The binder covered a mostly helical surface on a DUF3368 domain-containing protein from Cyanophyceae. A hydrophobic patch of leucines, isoleucine and valine lay at its center, bordered by largely basic side chains. The starting design was a 76-residue minibinder of four helices.

Target sequence: MIVISDTSAITNLASINKLALLPLLYQQVIIPEAVYRELVDIEPPVPGSAEVQAASWLEVKLITNREVVERLQTEVRLDPGESEAIALVLELGADLLLIDERRGRAEADRLGIKITGLLGILVEAKR

Starting binder sequence: MTLRERLRELLLEMVDDDEEEADELLDELWRFLRRELREAESDEDLRRYFGDNEELRELGEEAVEFRAERRAERRQ

This is the structural model for those sequences.
């Protein structure tokens, strides 16, 4: 099972102190480089910044197809993290995208990508 | 039953009826849900926030109805 995350799912879970659910449910989560930068290079620090830097369960991957990323940013007007996350799903054939942002949710749904967010993660963790 | 009370019921199931933990999570999650109610661009967009999870499907439809009623009241 290949699971990729956008910034929003990580910050929302971190803000309620439930970020540890991600390794519990998925063992390893992949994020694109743009998502990592959004989590650790922003001042003031966002929720989850320190945890992401220390997380052994998180893998950062580079996008190889920049054309898809550029199209998502310019034509769909998604943020860099959303654009790279969706592009990485398509490159890797990922099984699940973790995302809570409105526009990224809509585009992922249009592309047939399976998505879940804060509430879905919490419900799954209860099982 | 209010939308907030429905969310609380779901959270109680998640934390094995620990009311203190459920109410702590509720305070945070209600804030997120209220923002989505305000900012969603359509009923379908709001439903996507709840995803395909069967346990959340009913809550999502209640959220759509709640938002529609609030918007109708403000137009009066």
């Amino acid at each position: 099972m290949i699971v990729i995350s956008d910034t929003s799912a990580i910050t929302n879970l971190a803000s309620i102190n439930k970020l540890a659910l991600l390794p519990l449910l998925y063992q390893q989560v992949i994020i694109p480089e743009a998502v990592y930068r959004e989590l650790v290079d922003i001042e003031p620090p966002v929720p989850g910044s320190a945890e992401v830097q220390a997380a052994s369960w998180l893998e950062v991957k580079l996008i190889t197809n920049r054309e898809v990323v550029e199209r998502l940013q310019t034509e769909v007007r998604l943020d860099p993290g959303e654009s790279e996350a969706i592009a990485l799903v398509l490159e890797l054939g990922a099984d699940l995208l973790l995302i809570d942002e409105r526009r990224g949710r809509a585009e992922a749904d249009r592309l047939g990508i399976k998505i879940t967010g804060l509430l879905g993660i919490l419900v799954e963790a209860k099982r | 039953m209010t939308l907030r009370e429905r969310l609380r019921e779901l959270l109680l199931e998640m934390v094995d009826d620990d009311e203190e933990e459920a109410d702590e999570l509720l305070d945070e999650l209600w804030r997120f849900l209220r923002r989505e109610l305000r900012e969603a661009e359509s009923d379908e967009d709001l439903r996507r926030y709840f995803g395909d999870n069967e346990e959340l499907r009913e809550l999502g439809e209640e959220a759509v109805e709640f938002r529609a009623e609030r918007r109708a009241e403000r137009r009066q």

All structures and outcomes described here came from computational prediction of the complex, not from measurement. Each trial introduced one mutation into the parent, the best binder so far.

## Trial 1: Position 21

Changing Glu21 to Asp, in the binder's second helix, lowered predicted affinity. Glutamate had formed a salt bridge with the target's Lys18, whereas aspartate made no stable contact, probably because it is one methylene shorter. Elsewhere, the bridge from binder Glu41 to target Arg102 also disappeared. The parent was kept.

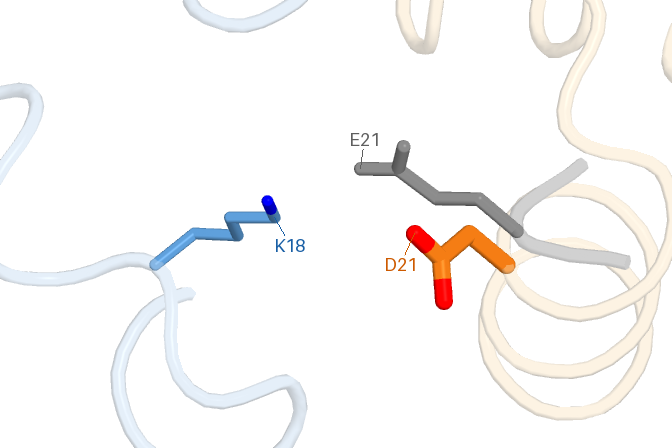
Glu21 to Asp beside target Lys18, with the old side chain in gray, the new one in orange and target residues in blue. Throughout, dashed lines are the polar contacts of just the one model drawn; a bond that most other predictions lack is treated as absent in the text.

## Trial 2: Position 13

Glu13 to Asp, in the first helix, was predicted to be tolerated, with no clear gain. Both residues only grazed the target's Lys126, so shortening the side chain probably had little to disturb. Binder Glu39 lost its backbone hydrogen bond to target Arg102 without evident cost. The mutation was not adopted.

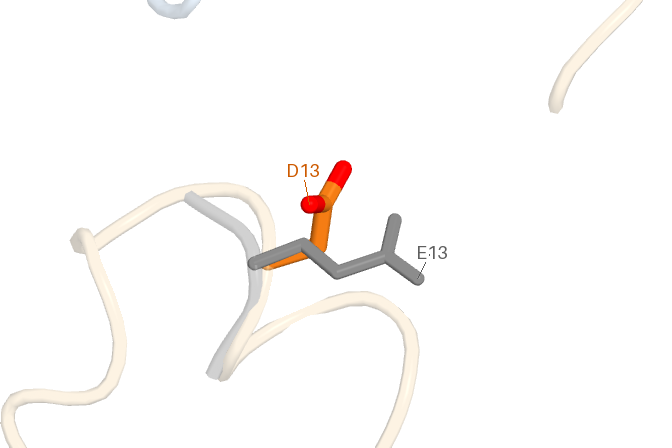
Glu13 to Asp, with no target residue near enough to be drawn.

## Trial 3: Position 14

Met14 to Tyr, also in the first helix, scored level with the parent. Methionine had packed against the target's Leu122 and Lys126, and the aromatic ring kept both contacts while reaching Lys18 as well. Touching more of the target brought no predicted benefit here, and methionine stayed.

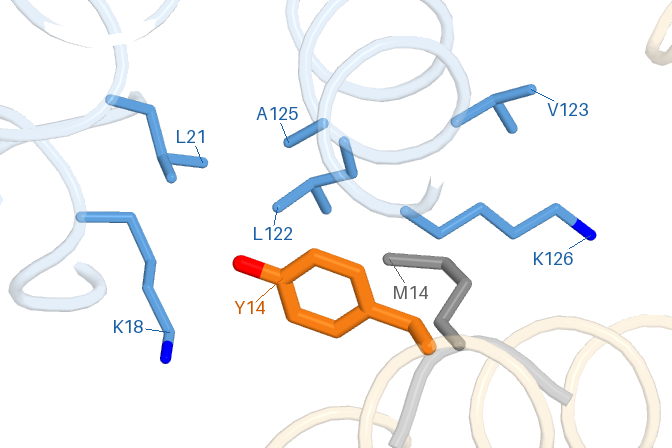
Met14 to Tyr among target residues including Lys18, Leu122 and Lys126.

## Trial 4: Position 36

Glu36 to Tyr, in the second helix, was predicted to be severely damaging. The salt bridge to target Arg105 gave way to packing against Arg102. Binder Phe32 shifted from the target's Asn12 and Leu118 toward Asp100, which also gained a hydrogen bond from binder Tyr49. Replacing a complementary charge with a bulky ring apparently disturbed the neighboring hydrophobic contacts too. The mutation was discarded.

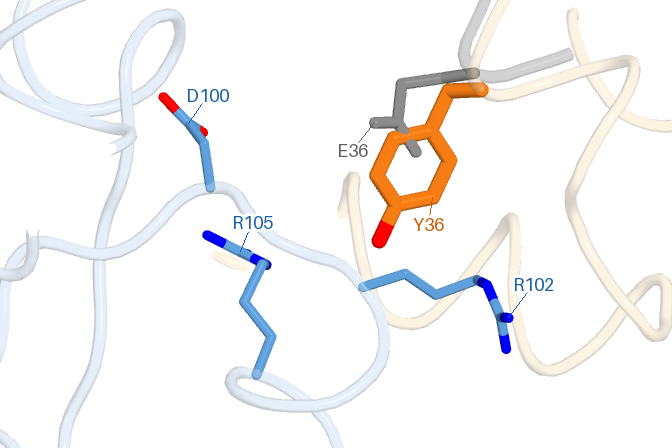
Glu36 to Tyr near target Asp100, Arg102 and Arg105.

## Trial 5: Position 39

Predicted affinity fell when Glu39 was mutated to Leu, late in the second helix. A backbone hydrogen bond to target Arg102 was replaced by packing against it. That arginine gained a salt bridge from binder Glu36 but lost its bridge with Glu41 and its packing with Asp45. A nonpolar side chain may have suited this charged cluster poorly, and the parent stood.

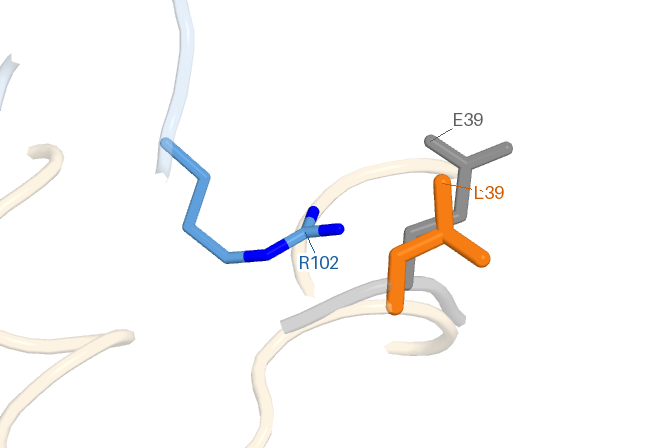
Glu39 to Leu beside target Arg102.

## Trial 6: Position 45

Asp45 to Glu, in the third helix, was expected to reduce affinity. Aspartate had bridged both Arg102 and Arg105 of the target, while glutamate engaged only Arg102. That arginine again gained a bridge from binder Glu36, but lost its bonds to Glu39 and Glu41. With the charge unchanged, the extra length probably misplaced the carboxylate, so aspartate was retained.

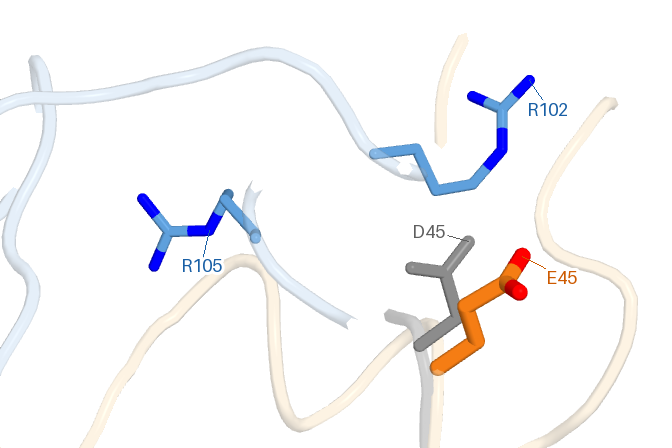
Asp45 to Glu with target Arg102 and Arg105.

## Trial 7: Position 14

Met14 to Val raised predicted affinity. Valine kept the packing against target Leu122 and gave up the contact with Lys126. A compact side chain may have met the leucine with less conformational freedom to lose, although the contacts alone did not explain the gain. This variant became the parent.

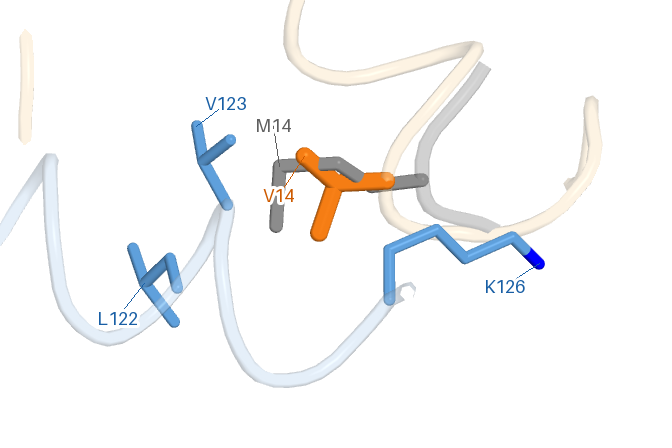
Met14 to Val near target Leu122, Val123 and Lys126.

## Trial 8: Position 49

Tyr49 to Phe, in the third helix, scored below the new parent. Both rings packed against the target's Arg105 and Leu119, leaving no lost contact to blame. The missing hydroxyl might have suited the polar surroundings near target Asp100, but that remained an inference. Tyrosine was kept.

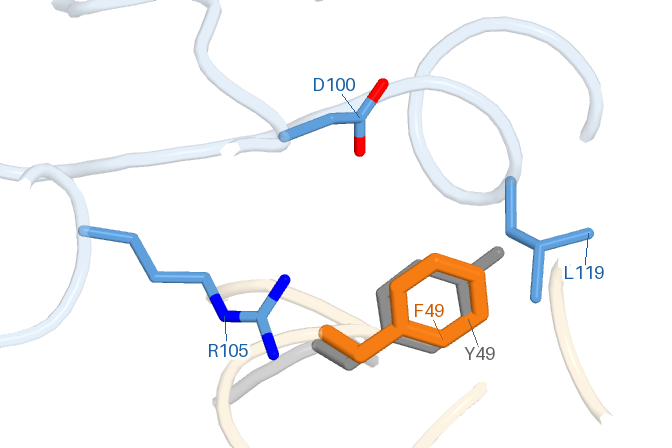
Tyr49 to Phe among target Asp100, Arg105 and Leu119.

## Trial 9: Position 39

Glu39 to Gln left predicted affinity essentially unchanged. In this comparison both residues lay at the fringe of target Arg102, and the only loss was a distant salt bridge from binder Glu55 to target Arg127. Set beside the leucine result, this suggested that polarity mattered more than charge at this position. The parent remained in place.

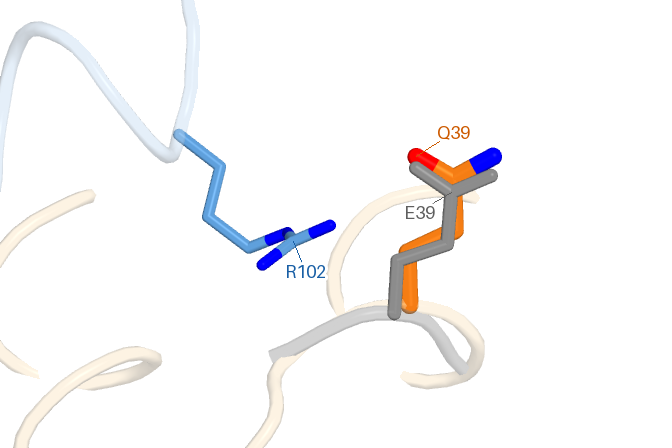
Glu39 to Gln beside target Arg102.

## Trial 10: Position 50

Mutating Phe50 to Met, in the third helix, was expected to reduce affinity sharply. Methionine still touched target Leu119, but the surrounding contacts rearranged. Binder Phe32 left target Asn12 and picked up Asp100 and Leu119, while binder Arg48 lost target Ala106 and Glu55 lost its bridge to Arg127. The rigid ring had probably braced the interface in a way that a flexible chain could not, and it was retained.

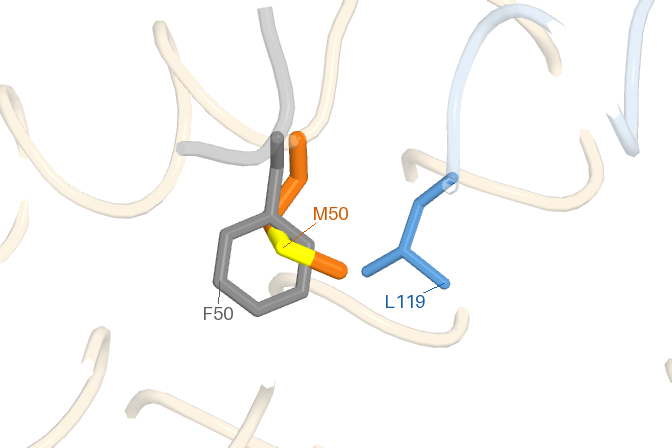
Phe50 to Met against target Leu119.

## Trial 11: Position 53

Asn53 to Ala, in the loop before the fourth helix, was predicted to be advantageous. Asparagine had brushed the target's Gly120, Val123, Glu124 and Arg127, whereas alanine lightly touched only Val123 and Arg127. Binder Leu29 exchanged target Leu122 for Ile16, and binder Leu10 loosened its packing on Val123. Removing a polar amide from the edge of the hydrophobic patch may have helped the surfaces settle together. Alanine joined Val14 in the parent.

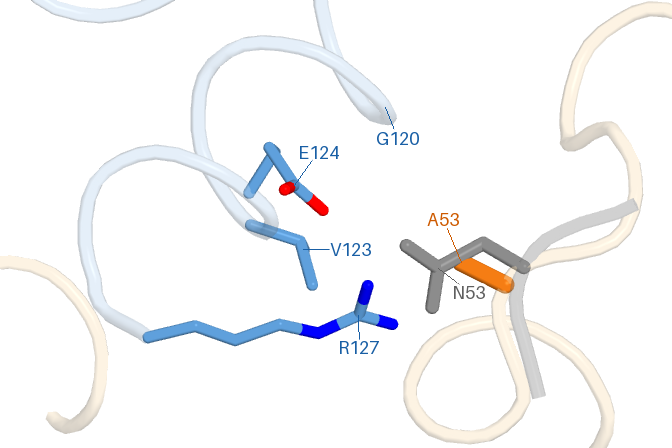
Asn53 to Ala near target Gly120, Val123, Glu124 and Arg127.

## Trial 12: Position 49

In this new background, Tyr49 to Phe lowered predicted affinity. The ring kept target Leu119 but lost Arg105. Binder Leu29 regained target Leu122 as Val14 lost it, and binder Asp45 no longer bridged to Arg102. The hydroxyl may have helped seat the ring at the boundary between nonpolar and charged surface. The mutation was dropped.

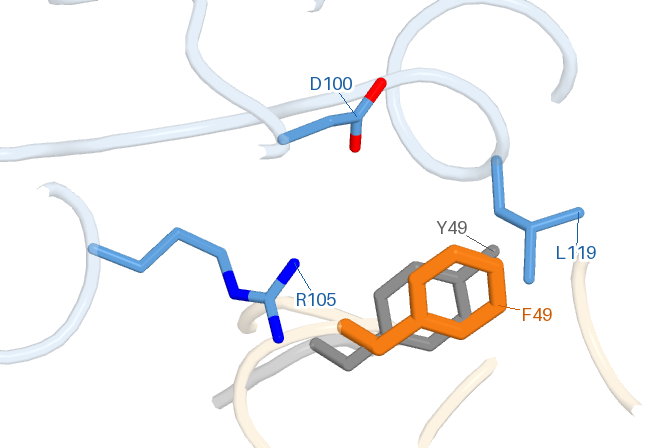
Tyr49 to Phe with target Asp100, Arg105 and Leu119.

## Trial 13: Position 21

Glu21 to Val scored far below the parent. The salt bridge to target Lys18 vanished, and valine formed no lasting contact in its place. Together with the aspartate result, this implied that the position needed both negative charge and enough reach. Glutamate stayed.

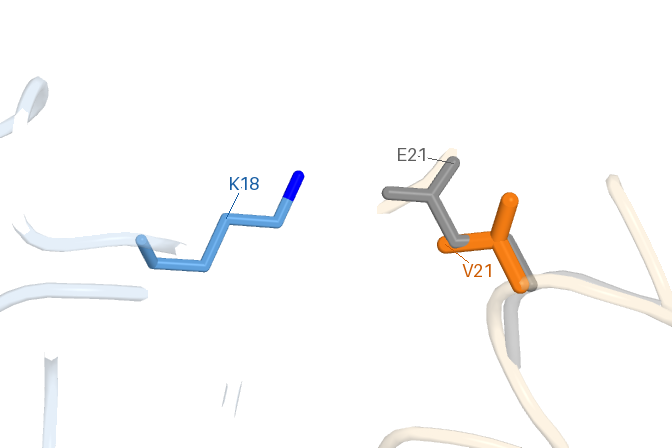
Glu21 to Val beside target Lys18.

## Trial 14: Position 39

Glu39 to Leu, now in the parent carrying Val14 and Ala53, was predicted to be strongly damaging. The backbone hydrogen bond to target Arg102 survived, but binder Glu41 and Asp45 both stopped packing against that arginine. Binder Leu29 also slipped from target Ile16 to Leu122. As before, leucine seemed to unsettle its acidic neighbors, and it was rejected.

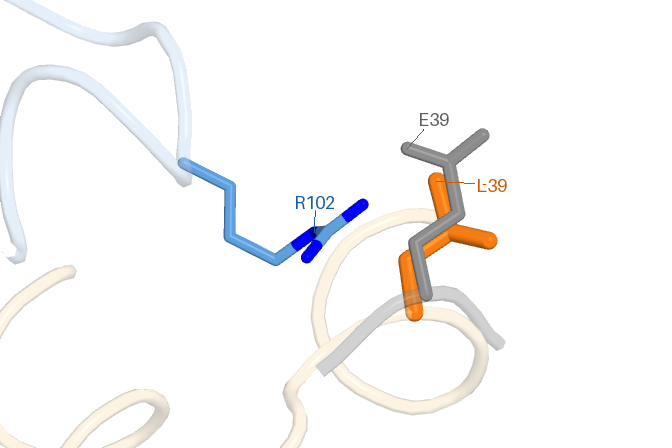
Glu39 to Leu next to target Arg102.

## Trial 15: Position 10

Leu10 to Phe, in the first helix, was expected to enhance affinity. Leucine had made only glancing contact with target Val123 in this parent, whereas phenylalanine packed against it. The larger ring probably filled space left over the hydrophobic patch. The mutation was carried forward.

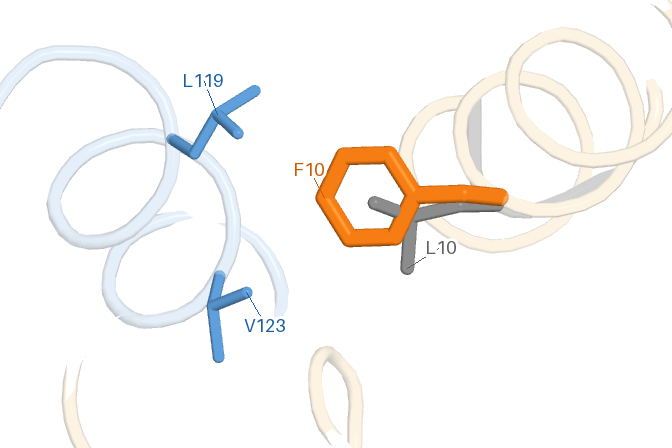
Leu10 to Phe near target Leu119 and Val123.

## Trial 16: Position 49

With Phe10 in place, Tyr49 to Phe gave lower predicted affinity. Packing against target Arg105 and Leu119 persisted, while binder Ala53 gained target Val123 and Val14 lost Leu122. The ring's own contacts did not explain the decline, but the same result in three backgrounds pointed to a role for the hydroxyl. The parent was retained.

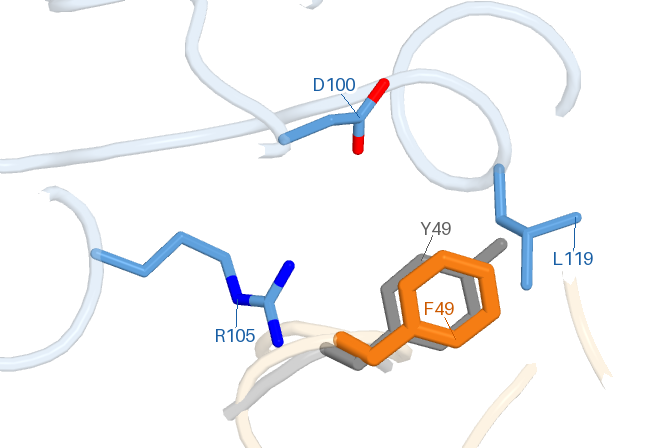
Tyr49 to Phe surrounded by target Asp100, Arg105 and Leu119.

## The resulting design

The best design came from trial 15 and combined Met14 to Val, Asn53 to Ala and Leu10 to Phe. It scored far above the starting binder, and its interface was predicted with confidence.

Final binder sequence: MTLRERLREFLLEVVDDDEEEADELLDELWRFLRRELREAESDEDLRRYFGDAEELRELGEEAVEFRAERRAERRQ

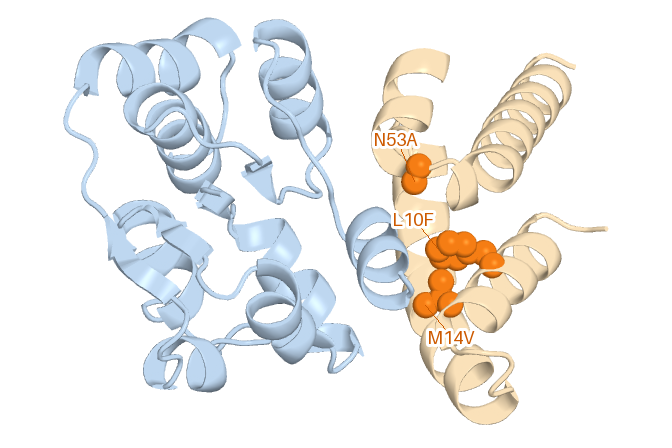
The final complex, with the target in pale blue, the binder in pale orange and the side chains that differ from the start as orange spheres.

## What the target favors

The predictions favored close nonpolar packing over the target's Ile16, Leu118, Leu119, Leu122 and Val123. Binder Leu25, Leu29, Phe32, Phe50 and Leu56 covered much of this patch. All three predicted gains came around target Leu122 and Val123, from an aromatic ring at binder position 10, a compact valine at 14 and a small alanine at 53.

At the rim, the models favored acidic side chains of suitable length: binder Glu21 for target Lys18, Glu36 for Arg105, and the shorter Asp45 alongside Glu41 for Arg102. Binder Asp16, Arg48 and Glu55 added salt bridges to target Lys126, Asp109 and Arg127, respectively, although no trial tested them. Binder position 39 did best with a polar residue, and position 49 with tyrosine.

The predictions argued against replacing the acids at 21, 36 and 39 with hydrophobic or aromatic residues, shortening Glu21 or lengthening Asp45. They also disfavored removing the hydroxyl of Tyr49 or trading the ring of Phe50 for a flexible chain.